The target was a PLAT domain-containing protein from Marchantiales, an order of liverworts; the sequence used may represent a single domain. Its binding site was a face of β-strands bordered by loops.

Target sequence: MAMASYGAYILAILSLFSTVLARDYCVYTIFVKTGYMPQAGTDSHISAEFFDAAGNTYKISNITEWGGSLMASNHDCFERNNLDLFTGIGECLDSPICGLHLTSDGSGDHHGWYCDYLEVTSACSMEHVPCSTHRFTVQQWLANDVYPYQLVAHRDDCPHMKHSSSRKTWA

Starting binder, a 63-residue minibinder: VSEALLQRRFSLEEVFALPEEDQEPVFRRQLEFQYRDQGAPPDPAVIARTAATQREYARRLAQ

Folding the sequences together gives this model.
């Protein structure tokens, strides 16, 4: 019996299995509140990029396609005054989410969007990645023709060492 | 909760029309269906950790 041959196969199978089992995944739950004012809703595609204090990111290029509205196949997302729920699976960050880069592609007939807030919850399959909830106050138009005339919103609530490191470290 | 309810797909409206004691088990099952449709269903413990938050906000949507 070729024990070395058997051991190599078992180790290879276990390595492949371990790699799959050891891969972190997070269940992300995202709530997005569209403003109540006239024309706040949009037909545009909305993307979100989340980041942590270490600069790790997770990007969702089209939230509706990624996670749709939970259990509603024909739900019209990002309509005026909506609170929309999206949920899906993605890579975990190494630390709690504290930053957001929210983007509209400006497409469609109703291309302006007022986002009131976005709240993201992540729940990790593995214990070593923190589970977190963070609510971003956005309160901004993402539109070409309404102030601030940009299709992006950036919210950075992370504890940055910039303020500490602005005193210059002497090595 | 009956096995028939756990095998059926519901809209959010239909879940909130169920008796209170059935809503959470059925809601968790709908999450499993949705994540399976995405190709890689999460561990049931992960679903349980997220479901209370998701159900609370989904209830607000159904108002």

On the target, the strands presented Tyr25, Val27, Thr29, Phe31, Leu83, Thr87, Ile89 and Glu119, with Leu70 and Met71 in an adjoining loop. The starting binder met this surface mainly through its third and fourth helices. All structures and outcomes described here were computed, not measured. Each mutant was made from, and compared with, the baseline, the best binder up to that point.

The first mutant combined S11M and Q30F. Binder Ser11, in a loop, had grazed target Met71, and Gln30, in helix 3, had no consistent partner. Introduced into the binder, the pair gave a lower predicted affinity. The mutant could not be placed reliably on the target, so neither enlarged side chain could be singled out.

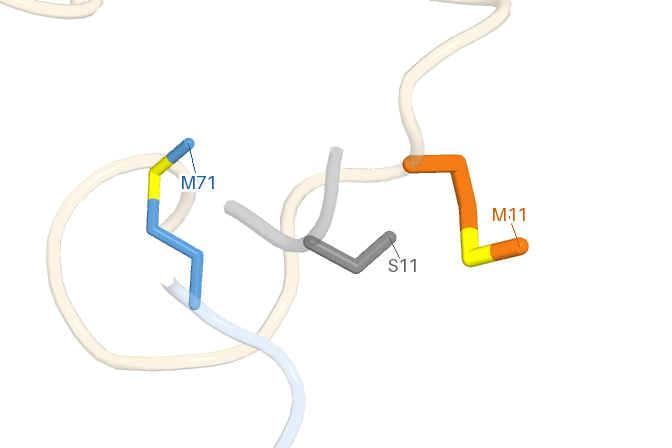
S11M beside target Met71, overlaid on the earlier pose, with the old side chain in gray, the new one in orange and target residues in blue. Dashes in these pictures mark polar contacts in a single prediction; only those that persist from model to model count as bonds in the text.

F10W enlarged a binder loop residue that had only brushed target Met71. The mutation pushed predicted binding downward. No dependable pose emerged, and so marginal a contact did not explain the loss.

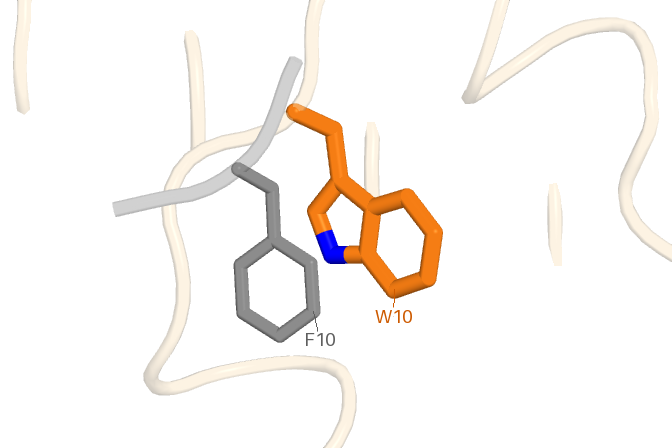
F10W, with no target residue near enough to be drawn.

L12V shortened a helix 2 side chain that had lightly touched target Leu70 and Met71. It made modelled binding weaker and left the pose uncertain. Valine has less reach than leucine and suits helices less well, and either property may have mattered.

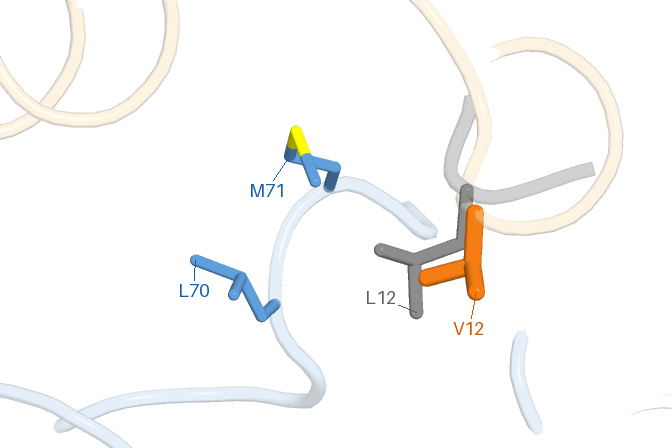
L12V overlaid on the earlier pose, with target Leu70 and Met71.

L12W, P42W and R49N were made together. Binder Leu12 had skimmed target Leu70 and Met71, Pro42 had skimmed target Tyr25, and Arg49 had hydrogen-bonded to the backbone of target Cys124. After these mutations, the predicted affinity was lower. The model settled on no clear arrangement; added bulk or the loss of arginine's reach could each have contributed.

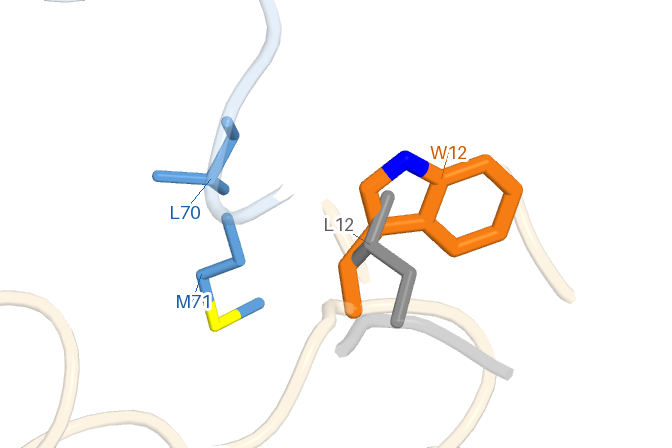
L12W overlaid on the earlier pose, with target Leu70 and Met71.

Q38G was paired with D43N. Binder Gln38 had hydrogen-bonded to the backbone of target Thr87 and rested on Gly88, while the backbone of binder Asp43 had bonded to target Tyr25. The pair was predicted to be unfavorable for binding, and the binder's position became doubtful. Glycine removed a bonding side chain and may have loosened helix 3, although it was not tested alone.

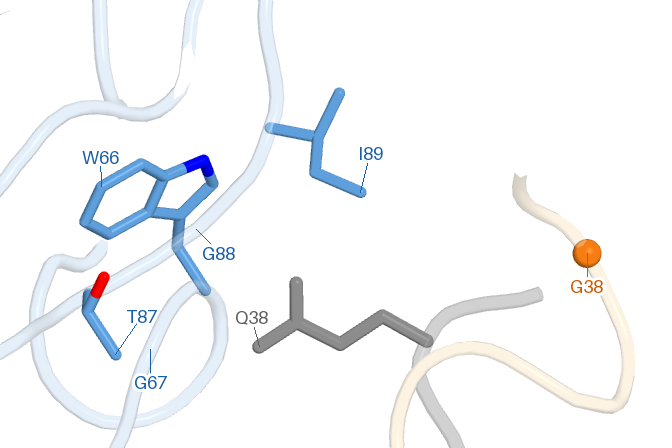
Q38G overlaid on the earlier pose, with target Gly67, Thr87, Gly88 and Ile89.

Y35L, A40S and P42W altered helix 3 and the following loop. Binder Tyr35 had covered target Val27, Thr87, Gly88 and Ile89 and hydrogen-bonded to Thr87; Ala40 had met target Ile89, and Pro42 had grazed target Tyr25. If these mutations were made, binding would probably be compromised, according to the model. No trustworthy pose was available to apportion the loss.

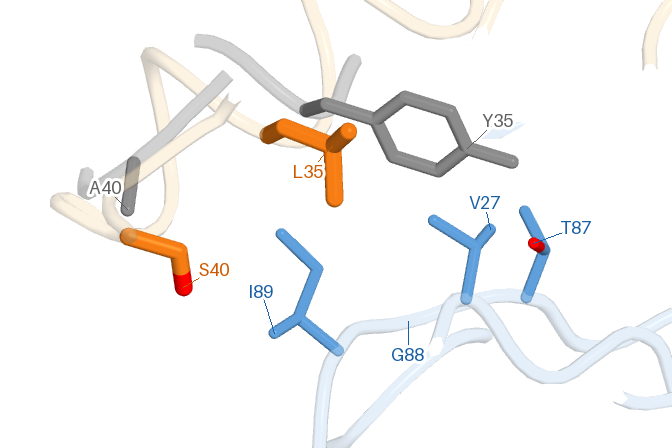
Y35L and A40S, with target Val27, Thr87, Gly88 and Ile89.

F27V replaced a helix 3 ring that had lain against target Leu70. Introduced alone, it lowered the predicted affinity, and the binder had no well-defined placement. Valine was probably too short to cover the leucine or to support the surrounding helices.

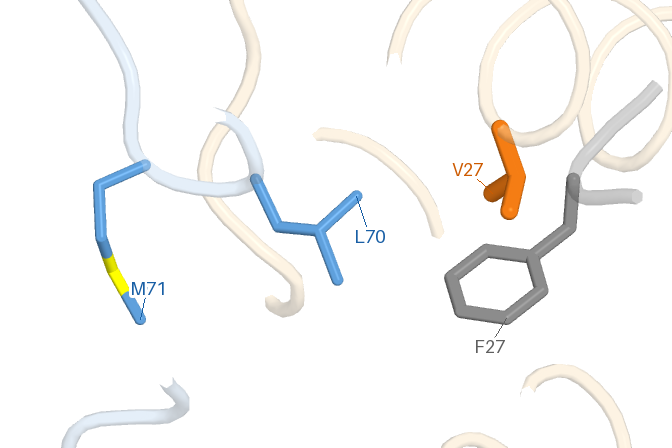
F27V, with target Leu70 and Met71.

P42F and R60Y added aromatic rings at binder Pro42, which had just reached target Tyr25, and Arg60, which had no steady partner. Together they pushed computed binding downward, leaving the pose unresolved. Every mutant with an aromatic at position 42 had now lost ground, perhaps because proline shaped that loop, but each carried other mutations.

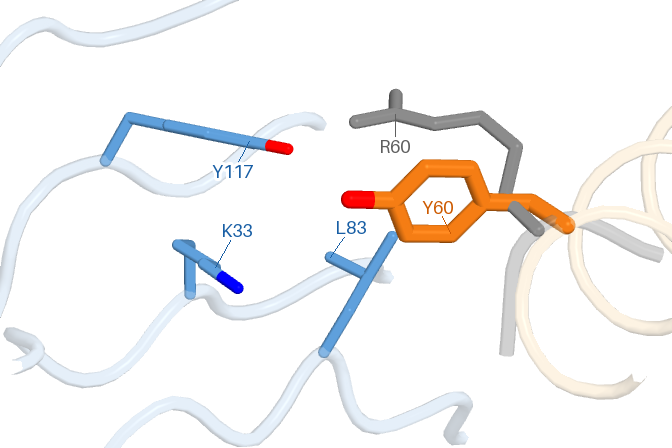
R60Y, with target Lys33, Leu83 and Tyr117.

Q34F changed a helix 3 glutamine that had hydrogen-bonded to the backbone of target Gly67 and Thr87 and leaned on Leu70 and Thr87. It made predicted binding much stronger and entered the baseline. Phe34 gave up the hydrogen bonds but stayed against target Leu70 and Thr87, suggesting that this spot rewarded nonpolar cover more than polar pairing. The binder also shifted: its Gln38, Ala40 and Arg49 gained contact with target Ile89, Tyr25 and Ala123, respectively, while its Tyr35 left target Thr87 and its Arg49 lost the bond to target Cys124.

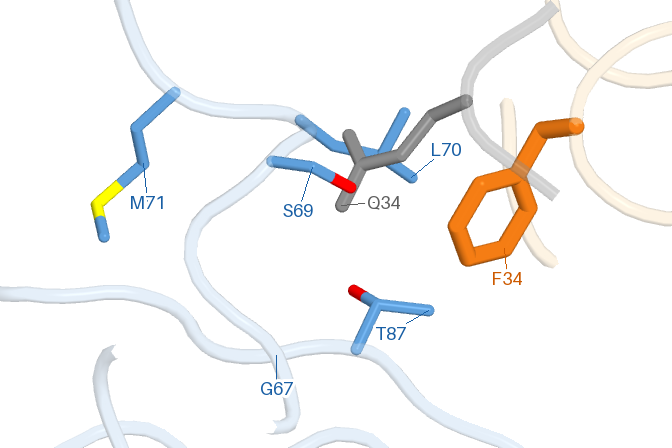
Q34F, with target Gly67, Ser69, Leu70, Met71 and Thr87.

L61Y enlarged a residue near the end of helix 4 that had only brushed target Leu83. After this mutation, the predicted affinity was far lower. Tyr61 made no better contact, and the pose moved. Binder Arg49 regained its bond to target Cys124, but contacts with target Leu70, Tyr25 and Ala123 were lost, so the ring may have displaced the binder from a better fit.

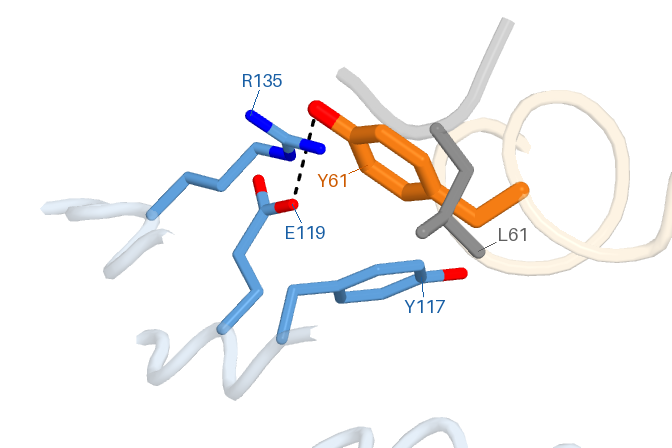
L61Y with the old binder overlaid on the new pose, showing target Tyr117, Glu119 and Arg135.

R49V and R60P removed two arginines from helix 4. Binder Arg49 had rested on target Ala123 and Cys131. In this baseline, Arg60 lay across target Phe31 and Leu83 and formed a salt bridge with Glu119, close to the like charge of Arg135. The pair was predicted to be highly unfavorable for binding, and no reliable complex was obtained. Proline could not form the salt bridge and probably disrupted the helix, though valine may have shared responsibility.

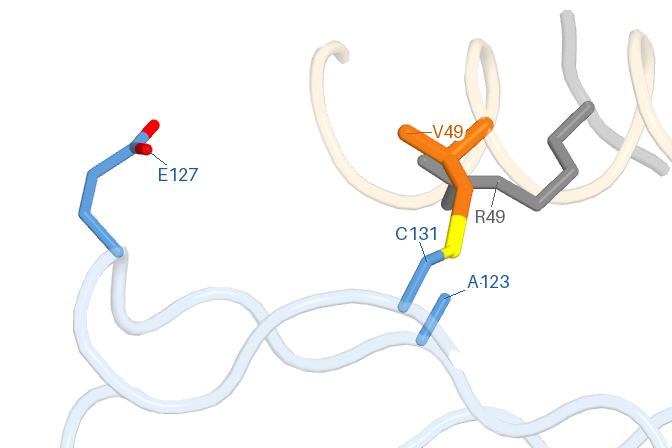
R49V, with target Ala123, Glu127 and Cys131.

A45D, Y57F and R60E also fell in helix 4. Binder Ala45 had no regular partner; Tyr57 had contacted target Phe31, Met71, Leu83, Asp84 and Leu85 and hydrogen-bonded to the Leu83 backbone; Arg60 had paired with target Glu119. With all three, binding would probably be severely compromised, the model indicated. In a shifted pose, Asp45 grazed target Cys131, Phe57 met only target Lys33 and Leu83, and Glu60 held no steady contact. Loss of the tyrosine hydroxyl and charge reversal near target Glu119 were both plausible causes.

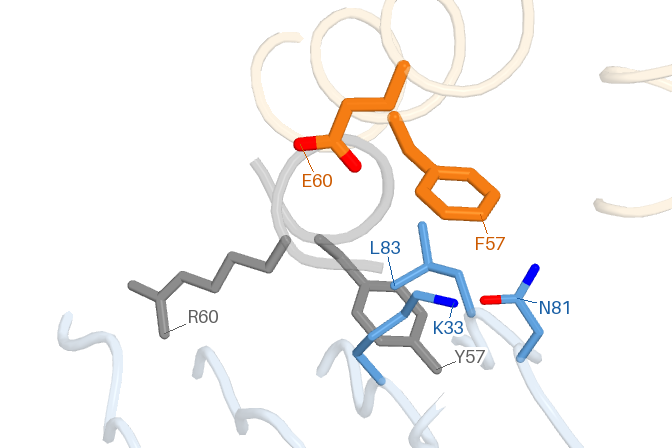
Y57F and R60E with the old binder overlaid on the new pose, showing target Lys33, Asn81 and Leu83.

Y35F removed the hydroxyl from a binder ring that now sat on target Val27 and Ile89. Introduced into the binder, it left the predicted affinity essentially conserved and was not carried forward. Phe35 kept those contacts and added target Tyr25. The hydroxyl was probably dispensable because its bond to target Thr87 had already gone.

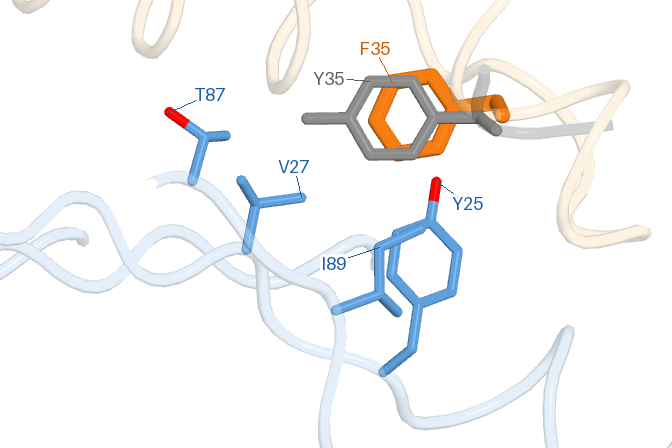
Y35F, with target Tyr25, Val27, Thr87 and Ile89.

E13L, R49Y and R60E were combined. Binder Glu13 had touched target Ala72 and hydrogen-bonded to Ser73, Arg49 had met target Ala123 and Cys131, and Arg60 had bridged to target Glu119. The set pushed predicted binding sharply downward, with no credible pose. A negative charge near target Glu119 was again a suspect, but it was not isolated.

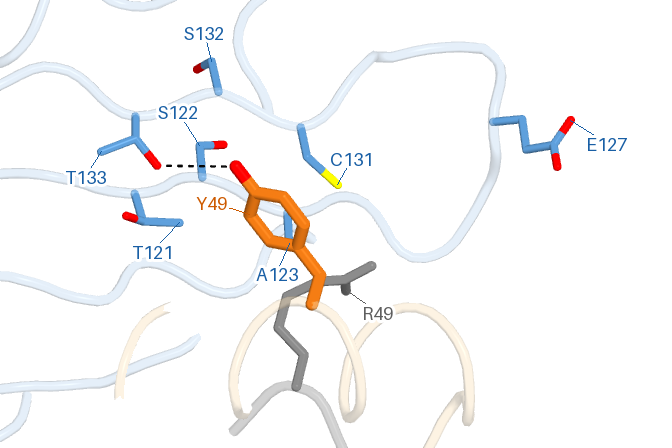
R49Y, with target Thr121, Ala123, Glu127 and Cys131.

Q54L replaced a helix 4 glutamine that, in this baseline, only skimmed target Leu70, Leu85 and Thr87. It made modelled binding much weaker. Leu54 did settle against target Thr29, Phe31 and Leu85, but binder Thr53 lost target Thr29 and Leu85, and binder Arg49 lost target Ala123. Leucine seemed to gain its contacts at its neighbors' expense, and offered no polar group to the nearby threonines.

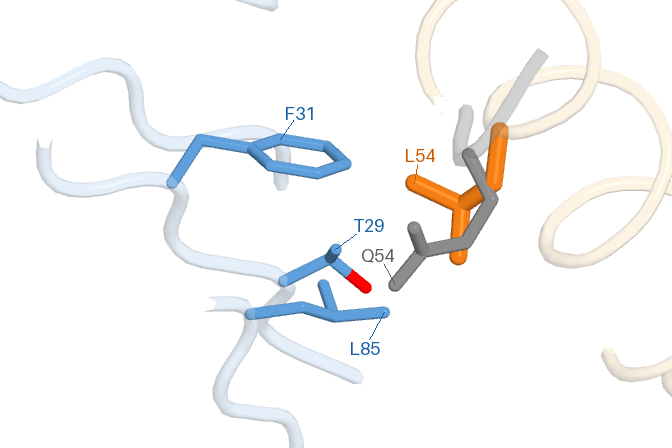
Q54L with the old binder overlaid on the new pose, showing target Thr29, Phe31 and Leu85.

T53V exchanged a hydroxyl for a methyl group at a binder residue lying on target Thr29, Phe31 and Leu85. After this mutation, the computed affinity was lower. Val53 kept target Thr29 and Phe31 but not Leu85. That contact had also vanished harmlessly with Y35F, so the contacts did not fully explain the decline.

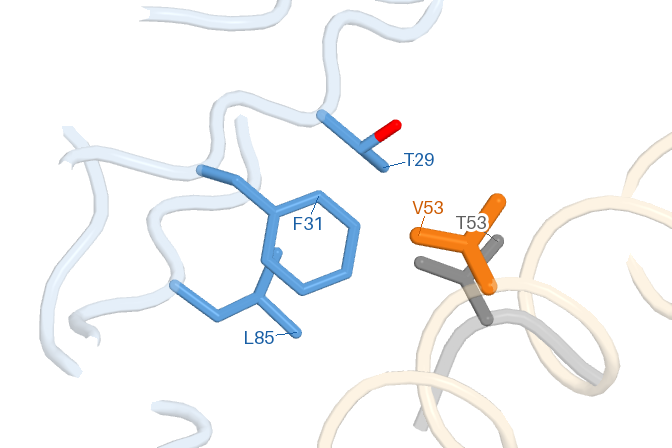
T53V, with target Thr29, Phe31 and Leu85.

E13D and Y35L shortened two binder side chains. Glu13 had engaged target Ala72 and Ser73, and Tyr35 had covered target Val27 and Ile89. The pair was predicted to be favorable for binding, and both joined the baseline. Asp13 lightly touched target Met71, Ala72 and His75, while Leu35 met target Tyr25. The backbones of binder Leu12 and Pro41 gained hydrogen bonds to target Leu70 and Tyr25, respectively. Smaller side chains may have let the binder sit closer, though neither could be credited alone. Y35L had earlier appeared in a weaker mutant, with different companions and without Phe34.

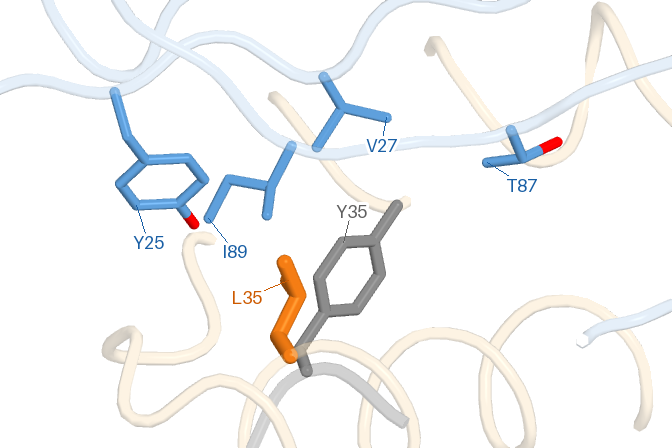
Y35L, with target Tyr25, Val27, Thr87 and Ile89.

L31A was combined with Q54L. Binder Leu31 had grazed target Leu70, and Gln54 now rested on target Leu85 and hydrogen-bonded to Thr87. If these mutations were made, binding would be expected to suffer. Ala31 had no steady partner, Leu54 met only target Leu70, and the backbone of binder Asp43 lost its bond to target Tyr25. The result again suggested that leucine suited position 54 poorly, although L31A may have contributed.

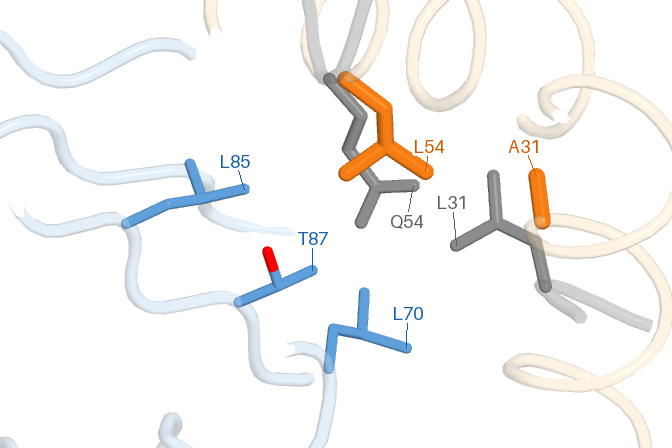
Q54L and L31A, with target Leu70, Leu85 and Thr87.

V15A, A40L and Q54H were made together. Binder Val15 had no consistent target contact, Ala40 had touched target Tyr25, and Gln54 had engaged target Leu85 and Thr87. Introduced into the binder, they improved the predicted affinity, and all were kept. Ala15 stayed off the interface, Leu40 spanned target Tyr25 and Ile89, and His54 lay against target Leu85 and Thr87 while preserving the hydrogen bond to Thr87. Binder Phe34 and Leu35 also reached target Ile89. Fuller nonpolar cover and a ring that could still hydrogen-bond were likely benefits, but their shares could not be separated.

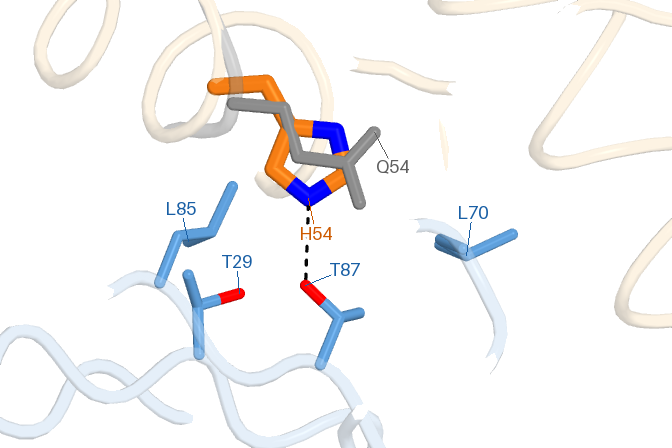
Q54H, with target Thr29, Leu70, Leu85 and Thr87.

This mutant was the best overall. It carried E13D, V15A, Q34F, Y35L, A40L and Q54H, had a confidently modelled interface, and was predicted to bind far better than the starting binder.

Final binder sequence: VSEALLQRRFSLDEAFALPEEDQEPVFRRQLEFFLRDQGLPPDPAVIARTAATHREYARRLAQ

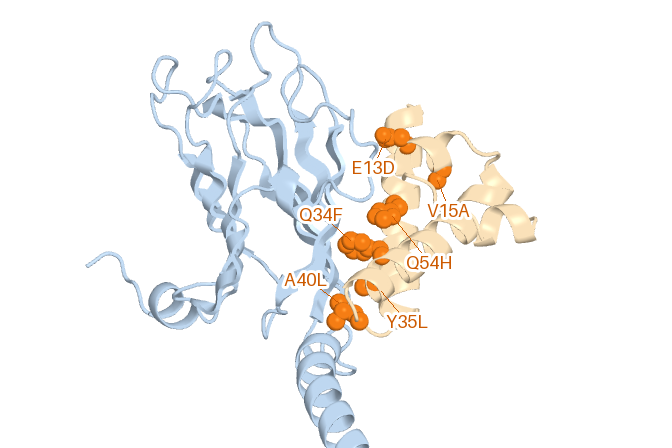
The final complex, with the target in pale blue, the binder in pale orange and side chains that differ from the start as orange spheres.

Taken together, the predictions favored nonpolar cover over target Leu70, Ile89 and Tyr25. Phenylalanine at binder position 34 was the only mutation shown to help by itself, and leucines at 35 and 40 completed the patch. Backbone hydrogen bonds secured the edges, from binder Leu12 and Asp13 to target Leu70 and Ala72, and from binder Pro41 and Asp43 to target Tyr25.

Along helix 4, the predictions favored side chains that combined packing with a polar group: Thr53 on target Thr29 and Phe31, histidine or glutamine at 54 beside target Thr87, Tyr57 bonded to the backbone of target Leu83, and Arg60 paired with target Glu119. Binder Val46 and Thr50 covered target Val27, and Arg49 reached target Ala123 and Cys131.

The predictions argued against leucine at binder position 54, valine at 12, 27 or 53, and larger aromatics at the marginal positions 10 and 61. On evidence from combined mutants only, they also disfavored aromatics at 42 and replacement of Arg49, Tyr57 or Arg60, particularly with glutamate or proline at 60.